Interviewer: How does a binder grip a site where greasy side chains lie among acids, bases and exposed loop backbone? That is the problem our helical minibinder faces on an arrestin-like N-terminal domain-containing protein from Planctomycetota.

The target sequence is: MIQIKIENEASVFTPGDQINGVVHWSDLTGDSLEVRLIWFTIGKGDRDFELVATHRVVSYGPSGSERFQFEAPRRPQSFSGKLISLQWAIEAIVFPDQDAARVDLVISNSGQEINIAESSE

The starting binder is: MKYFNKEELEKLYSKVVKPLIINGFSKEYSEEKLNVIKELEKILTEDYEKFIKPYENSEEEPPEEVLKNLDEFYELIEKGKKLLQ

Predicted structure:
């Protein structure tokens, strides 16, 4: 089992913010555990994806917990649209089995997801 | 005269339009940038199905209305390059 908890249950960040959390795991049999900051697109066409940052668990064992910290990047920003949407996430992956847990995030300059599909004209 | 085919549309979308949308607000937000992105999205969703998709692999010349819409799409992409990059 893998669980990710973000400090204060935060899910929305502005560039430069610290994303603080804890990964908890139990009964893992893999060789290593990584916590990753990623973004990807959902929608029309090929999926875009980027691994932005990695925290490799130092005291890995069958069970444990470890704090992690990432800095929210300047770009790309989270948005939702009719054609594509862009999501950020923290993902914890055990190797080689690739069992994973994920928590979705919003990173934007305004502190809110940009909504391209709906206009405030 | 040239007309748009499916492979050319997919390349234009993946290589040009999609990067413009993904990075469109990276420096600063503006209503002008948002409007350009909405127009690109509208063309590639609503207008595409009605006016472009029926002709995207046709060997016959499309109606003048379709050619005009394609020209407007290309002009919007050039506007987007100036504003969103």

Designer: Nothing here is measured; the structures and all effects on binding are model predictions.

Interviewer: The first trial is Y13D, in binder helix 1. The tyrosine rests against target K44 and L83 and hydrogen-bonds to the K44 backbone. Would the variant bind better or worse?

Designer: Far worse, by prediction, so the starting design remains the current lead. D13 forms a salt bridge with target K44, but that apparently cannot replace the ring's packing and the hydrogen bond.

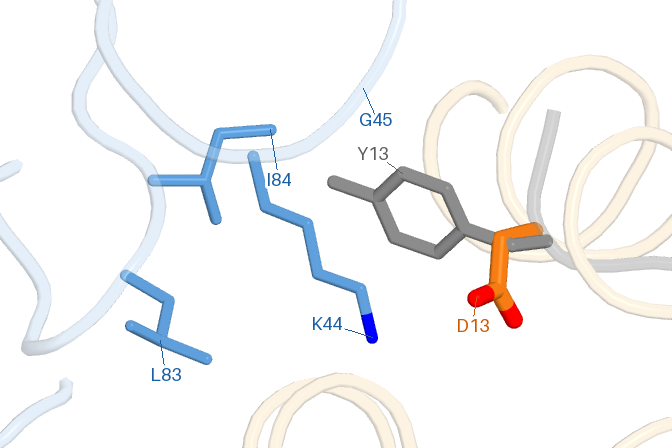
Y13D is shown by target K44, L83 and I84, with the old side chain gray, the new one orange and target residues blue. In every panel, a dashed line is a polar contact in that particular model; the text counts only contacts that most of the models share.

Interviewer: In K18R/P19D/K33E, only K18 has steady contacts to lose: target I84, the D46 backbone and a salt bridge with D48. Is the variant tighter or looser?

Designer: Tighter in the model, and it becomes the current lead. R18 keeps the salt bridge as the pose shifts. Binder E10 pairs with target K44, while Y13 leaves that lysine for target I84. The new seating may help, but no single mutation can be credited.

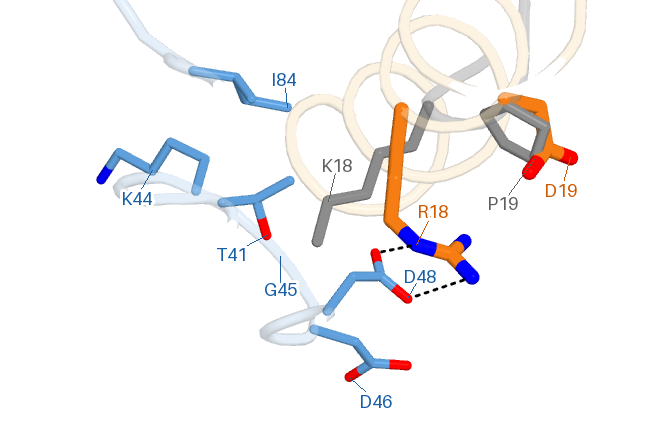
K18R and P19D are shown with target K44, D46, D48 and I84.

Interviewer: Y13 now lies on target L83 and I84, N23 grazes target R75, and loop residue K27 has no stable partner. Is Y13P/N23S/K27A a better binder?

Designer: No, it is predicted to be far poorer. No reliable pose emerges, so there are no contacts to interpret. Proline plausibly disrupts helix 1, though it isn't tested alone.

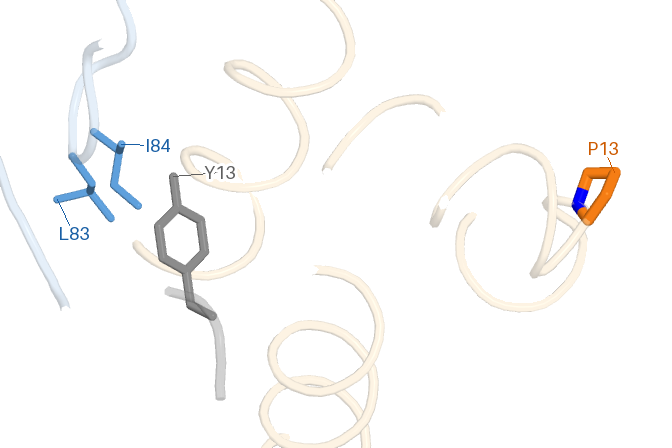
Y13P is laid onto the earlier pose beside target L83 and I84.

Interviewer: Is I22K/L34I/I52L likely to hurt? I22 in helix 1 meets target W39 and D48. In helix 2, L34 brushes target F79 and I114, and I52 makes no lasting contact.

Designer: No, it is expected to help, and all three mutations carry forward. K22 keeps both neighbours and adds a salt bridge to target D48, while I34 only skims target I114 and I116. Binder R18 and F25 regain hydrogen bonds to target D46 and Q77, respectively. Lysine may suit a spot that is part aromatic, part acidic.

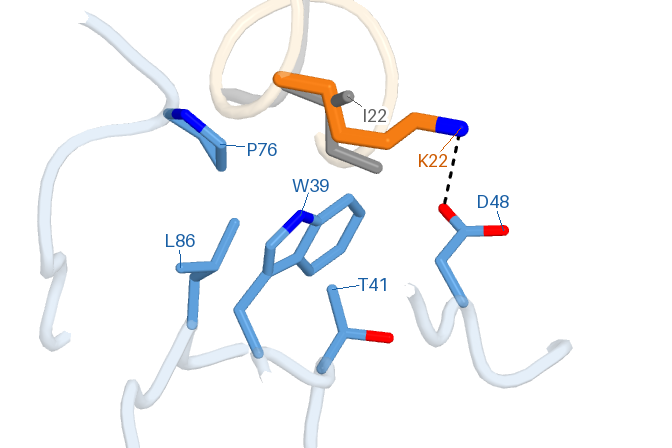
I22K is shown with target W39, D48 and L86.

Interviewer: Take Y13F/F25I/T45E. Y13 touches target L83 and I84, and T45 shares that leucine. Loop residue F25 covers target F79 and I114, its backbone bonding to target Q77. Does this help or harm?

Designer: It harms predicted binding greatly. F13 retains its packing and E45 adds target K82, but I25 merely grazes target R75. Lost loop packing could contribute, although the three effects aren't separated here.

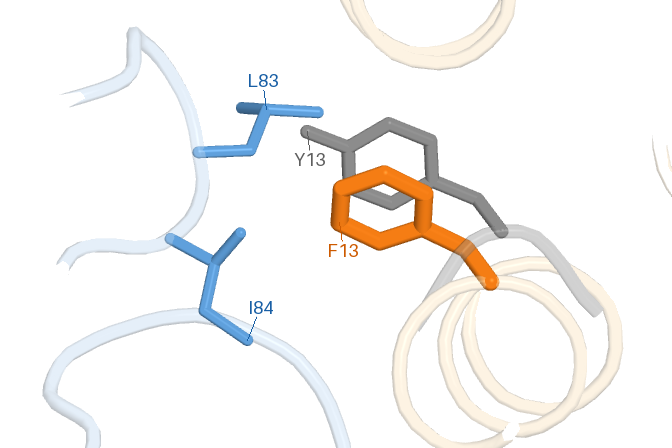
Y13F is shown against target L83 and I84.

Interviewer: R18 bonds to the target's D46 backbone, touches its I84 and pairs with its D48. If I introduce R18Y, does binding go down?

Designer: Yes, computed binding drops sharply. Y18 keeps the backbone bond and lies against target T41, D46, D48 and I84, but the salt bridge is gone. Positive charge seems to matter more here than broader packing.

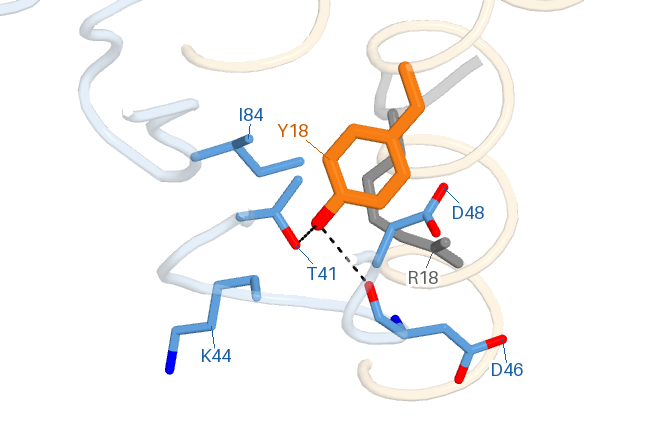
R18Y is shown among target T41, D46, D48 and I84.

Interviewer: E28 skims target N109, and K38 leans on target I116. E41, in helix 2, nestles against target G81, K82 and L83, bonding to the backbone of the latter two. Would E28F/K38Q/E41S bind better or worse?

Designer: Much worse, the model says. F28 stays peripheral, Q38 bonds to the target's E118 backbone, and S41 hardly reaches its loop. The pose shifts, perhaps because that anchor is lost.

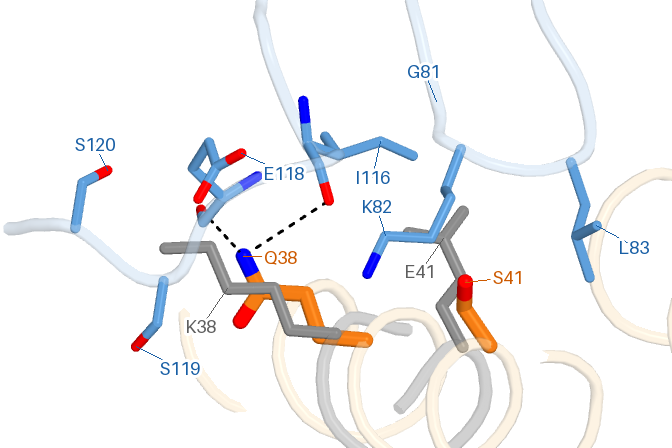
E41S and K38Q are shown with target K82, L83, I116 and E118.

Interviewer: S14 bonds to the target's K44 backbone, E46 pairs with target K82, and K42 has no regular partner. Is S14N/K42M/E46L tighter or looser?

Designer: Far looser, as predicted. N14 keeps the bond and reaches target I84, while binder R18 loses that residue and its own backbone bond. Neither M42 nor L46 engages the target. Crowding near R18 or the missing salt bridge could be responsible.

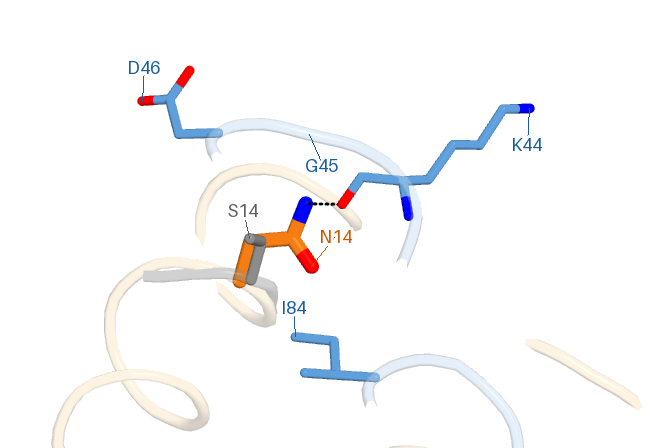
S14N is shown beside target K44, D46 and I84.

Interviewer: R18K/F25Q/E41Q alters the arginine on target D48, the ring on target F79 and I114, and the glutamate on target K82 and L83. Is it a better binder?

Designer: No, a much poorer one in the model. The pose moves, K18 lacks the salt bridge, and Q25 has no steady contact, though Q41 bonds to the backbone of target K82 and I116. Disturbing several anchors together probably costs too much.

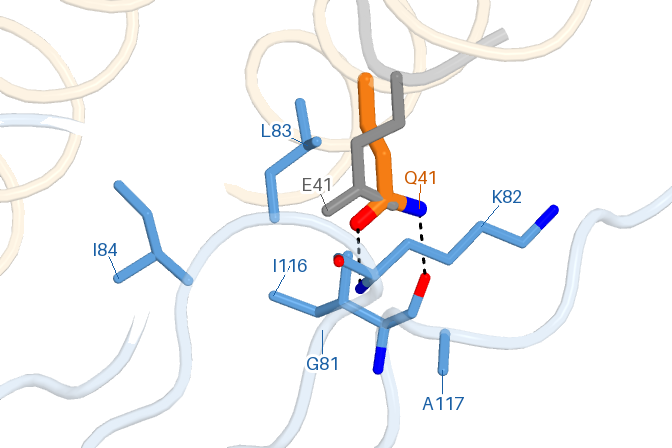
E41Q is shown with target K82, L83 and I116.

Interviewer: Is Y13F alone likely to hurt? It only removes the hydroxyl from the ring on target L83 and I84.

Designer: Yes, it is predicted to hurt badly, so it could suffice to explain the loss with Y13F/F25I/T45E. F13 keeps both partners, yet binder S14 and R18 lose their bonds to the target backbone. The hydroxyl may help seat helix 1, although no direct contact explains how.

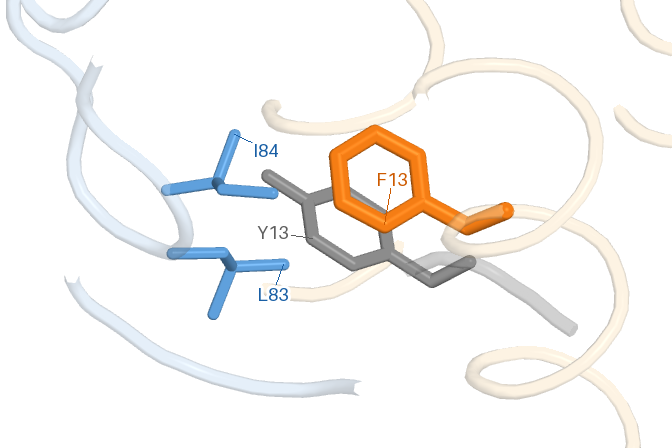
Y13F alone is shown beside target L83 and I84.

Interviewer: E41D shortens the acid that touches target G81 and bonds to the backbone of target K82 and L83. Does it help or harm?

Designer: It helps predicted binding and joins the current lead. D41 simply rests against target K82, without those hydrogen bonds, so the contacts don't explain the gain. Unlike serine and glutamine it keeps the negative charge, but those came with other mutations.

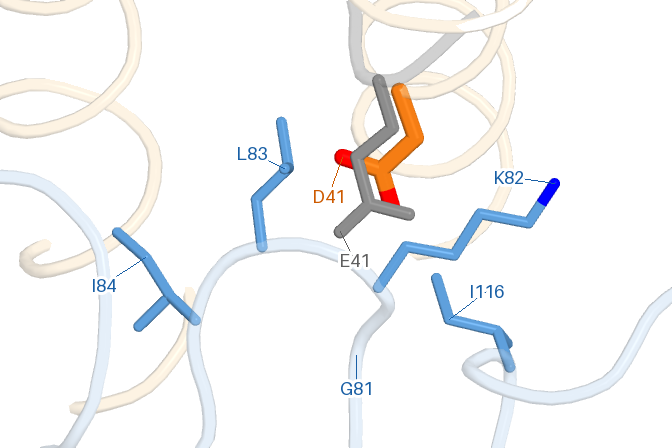
E41D is shown near target G81, K82 and L83.

Interviewer: Binder L44, in helix 2, sits against target L83. With L44Y, does binding go down?

Designer: Yes, modelled binding drops. Y44 keeps that contact and reaches target K44, which loses its packing with binder E10. The larger ring may intrude on an existing partnership.

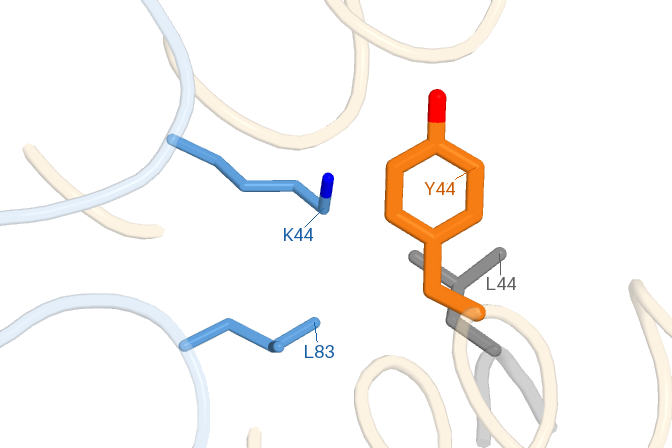
L44Y is shown with target K44 and L83.

Interviewer: On the same helix, I37 contacts target F79 and I116. Would I37R bind better or worse?

Designer: The prediction is far worse. R37 touches both, but the pose shifts, breaking the binder's E10 salt bridge and the S14 and R18 hydrogen bonds. A long, charged side chain probably fits this greasy patch poorly.

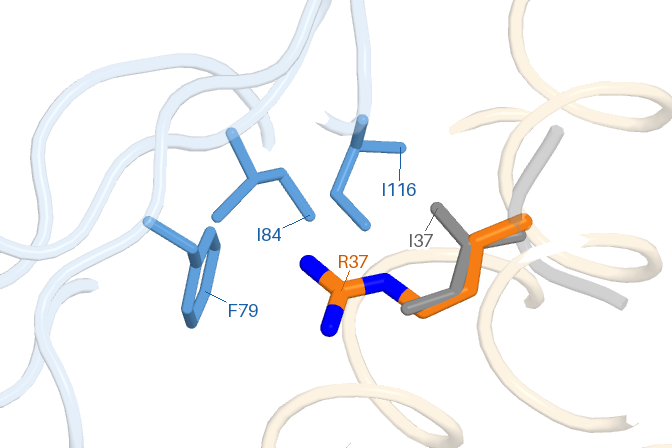
I37R is shown by target F79, I84 and I116.

Interviewer: K22A trims the lysine that lies along target W39 and pairs with target D48. Tighter or looser?

Designer: Much looser, by computation. A22 makes only glancing contact with target W39, R75, P76 and L86. This single mutation suggests that lysine's reach, its charge or both are important.

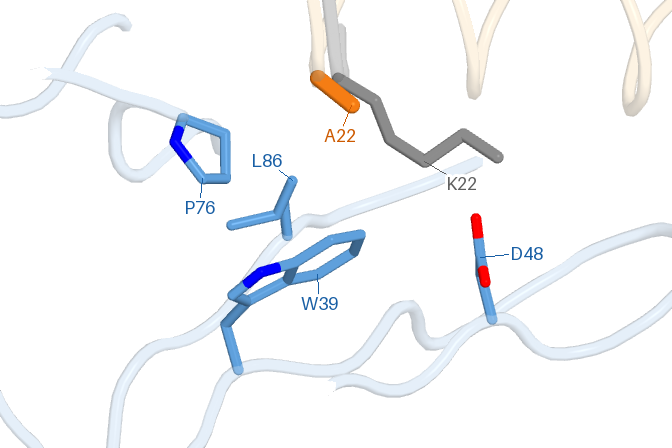
K22A is shown with target W39, D48, P76 and L86.

Interviewer: Where helix 1 meets the loop, N23 brushes target R75, F25 holds target F79, I114 and Q77, and S26 has no settled contact. Is N23R/F25L/S26P a better binder?

Designer: No, it is expected to be poorer. L25 lies against target R74, R75 and Q77 instead, while R23 and P26 offer little contact. Binder Y29 takes over the vacated patch, perhaps an incomplete substitute for phenylalanine.

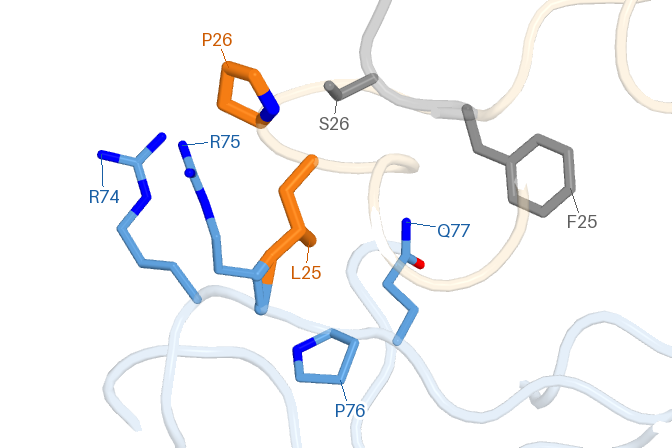
F25L and S26P are shown with target R74, R75, P76 and Q77, the old binder laid onto the new pose.

Interviewer: Is S14F/R18N/S26Y likely to hurt? S14 and R18 bond to the backbone of target K44 and D46, R18 also pairs with target D48, and S26 lacks a steady partner.

Designer: Yes, the model suggests it hurts. F14 spreads over target K44, G45, L83 and I84, N18 hydrogen-bonds to target D48, and Y26 meets target R75. These contacts apparently don't repay the lost backbone bonds and salt bridge.

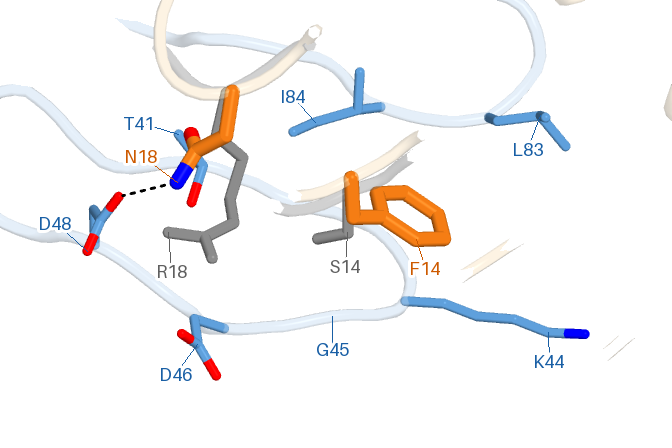
R18N and S14F are shown among target K44, D46, D48, L83 and I84.

Interviewer: Which design comes out best overall?

Designer: The one carrying K18R/P19D/I22K/K33E/L34I/E41D/I52L. It is predicted to bind far better than the start, with a confidently modelled interface.

Its sequence is: MKYFNKEELEKLYSKVVRDLIKNGFSKEYSEEEINVIKELDKILTEDYEKFLKPYENSEEEPPEEVLKNLDEFYELIEKGKKLLQ

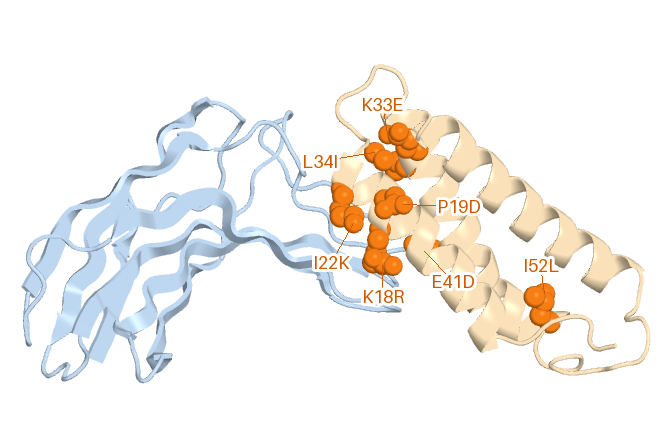
The final complex is shown with the target pale blue, the binder pale orange and side chains that differ from the start as orange spheres.

Interviewer: So what does this target want from a binder?

Designer: The predictions favor long, positive side chains around target D48, namely binder R18 and K22. They favor tyrosine at 13, hydroxyl included, on target L83 and I84, with binder E10 and S14 holding target K44. Binder I21, F25 and I37 cover the hydrophobic surface around target F79, though the evidence for F25 comes from combined mutations and I21 is never varied. Beside target K82 and L83, aspartate is preferred to glutamate at 41, and leucine to tyrosine at 44.

They argue against removing the charge at 18, trimming 22 to alanine, replacing Y13 or putting arginine at 37. Extra aromatic contact also deserves caution when it costs a salt bridge or a hydrogen bond to the target's backbone.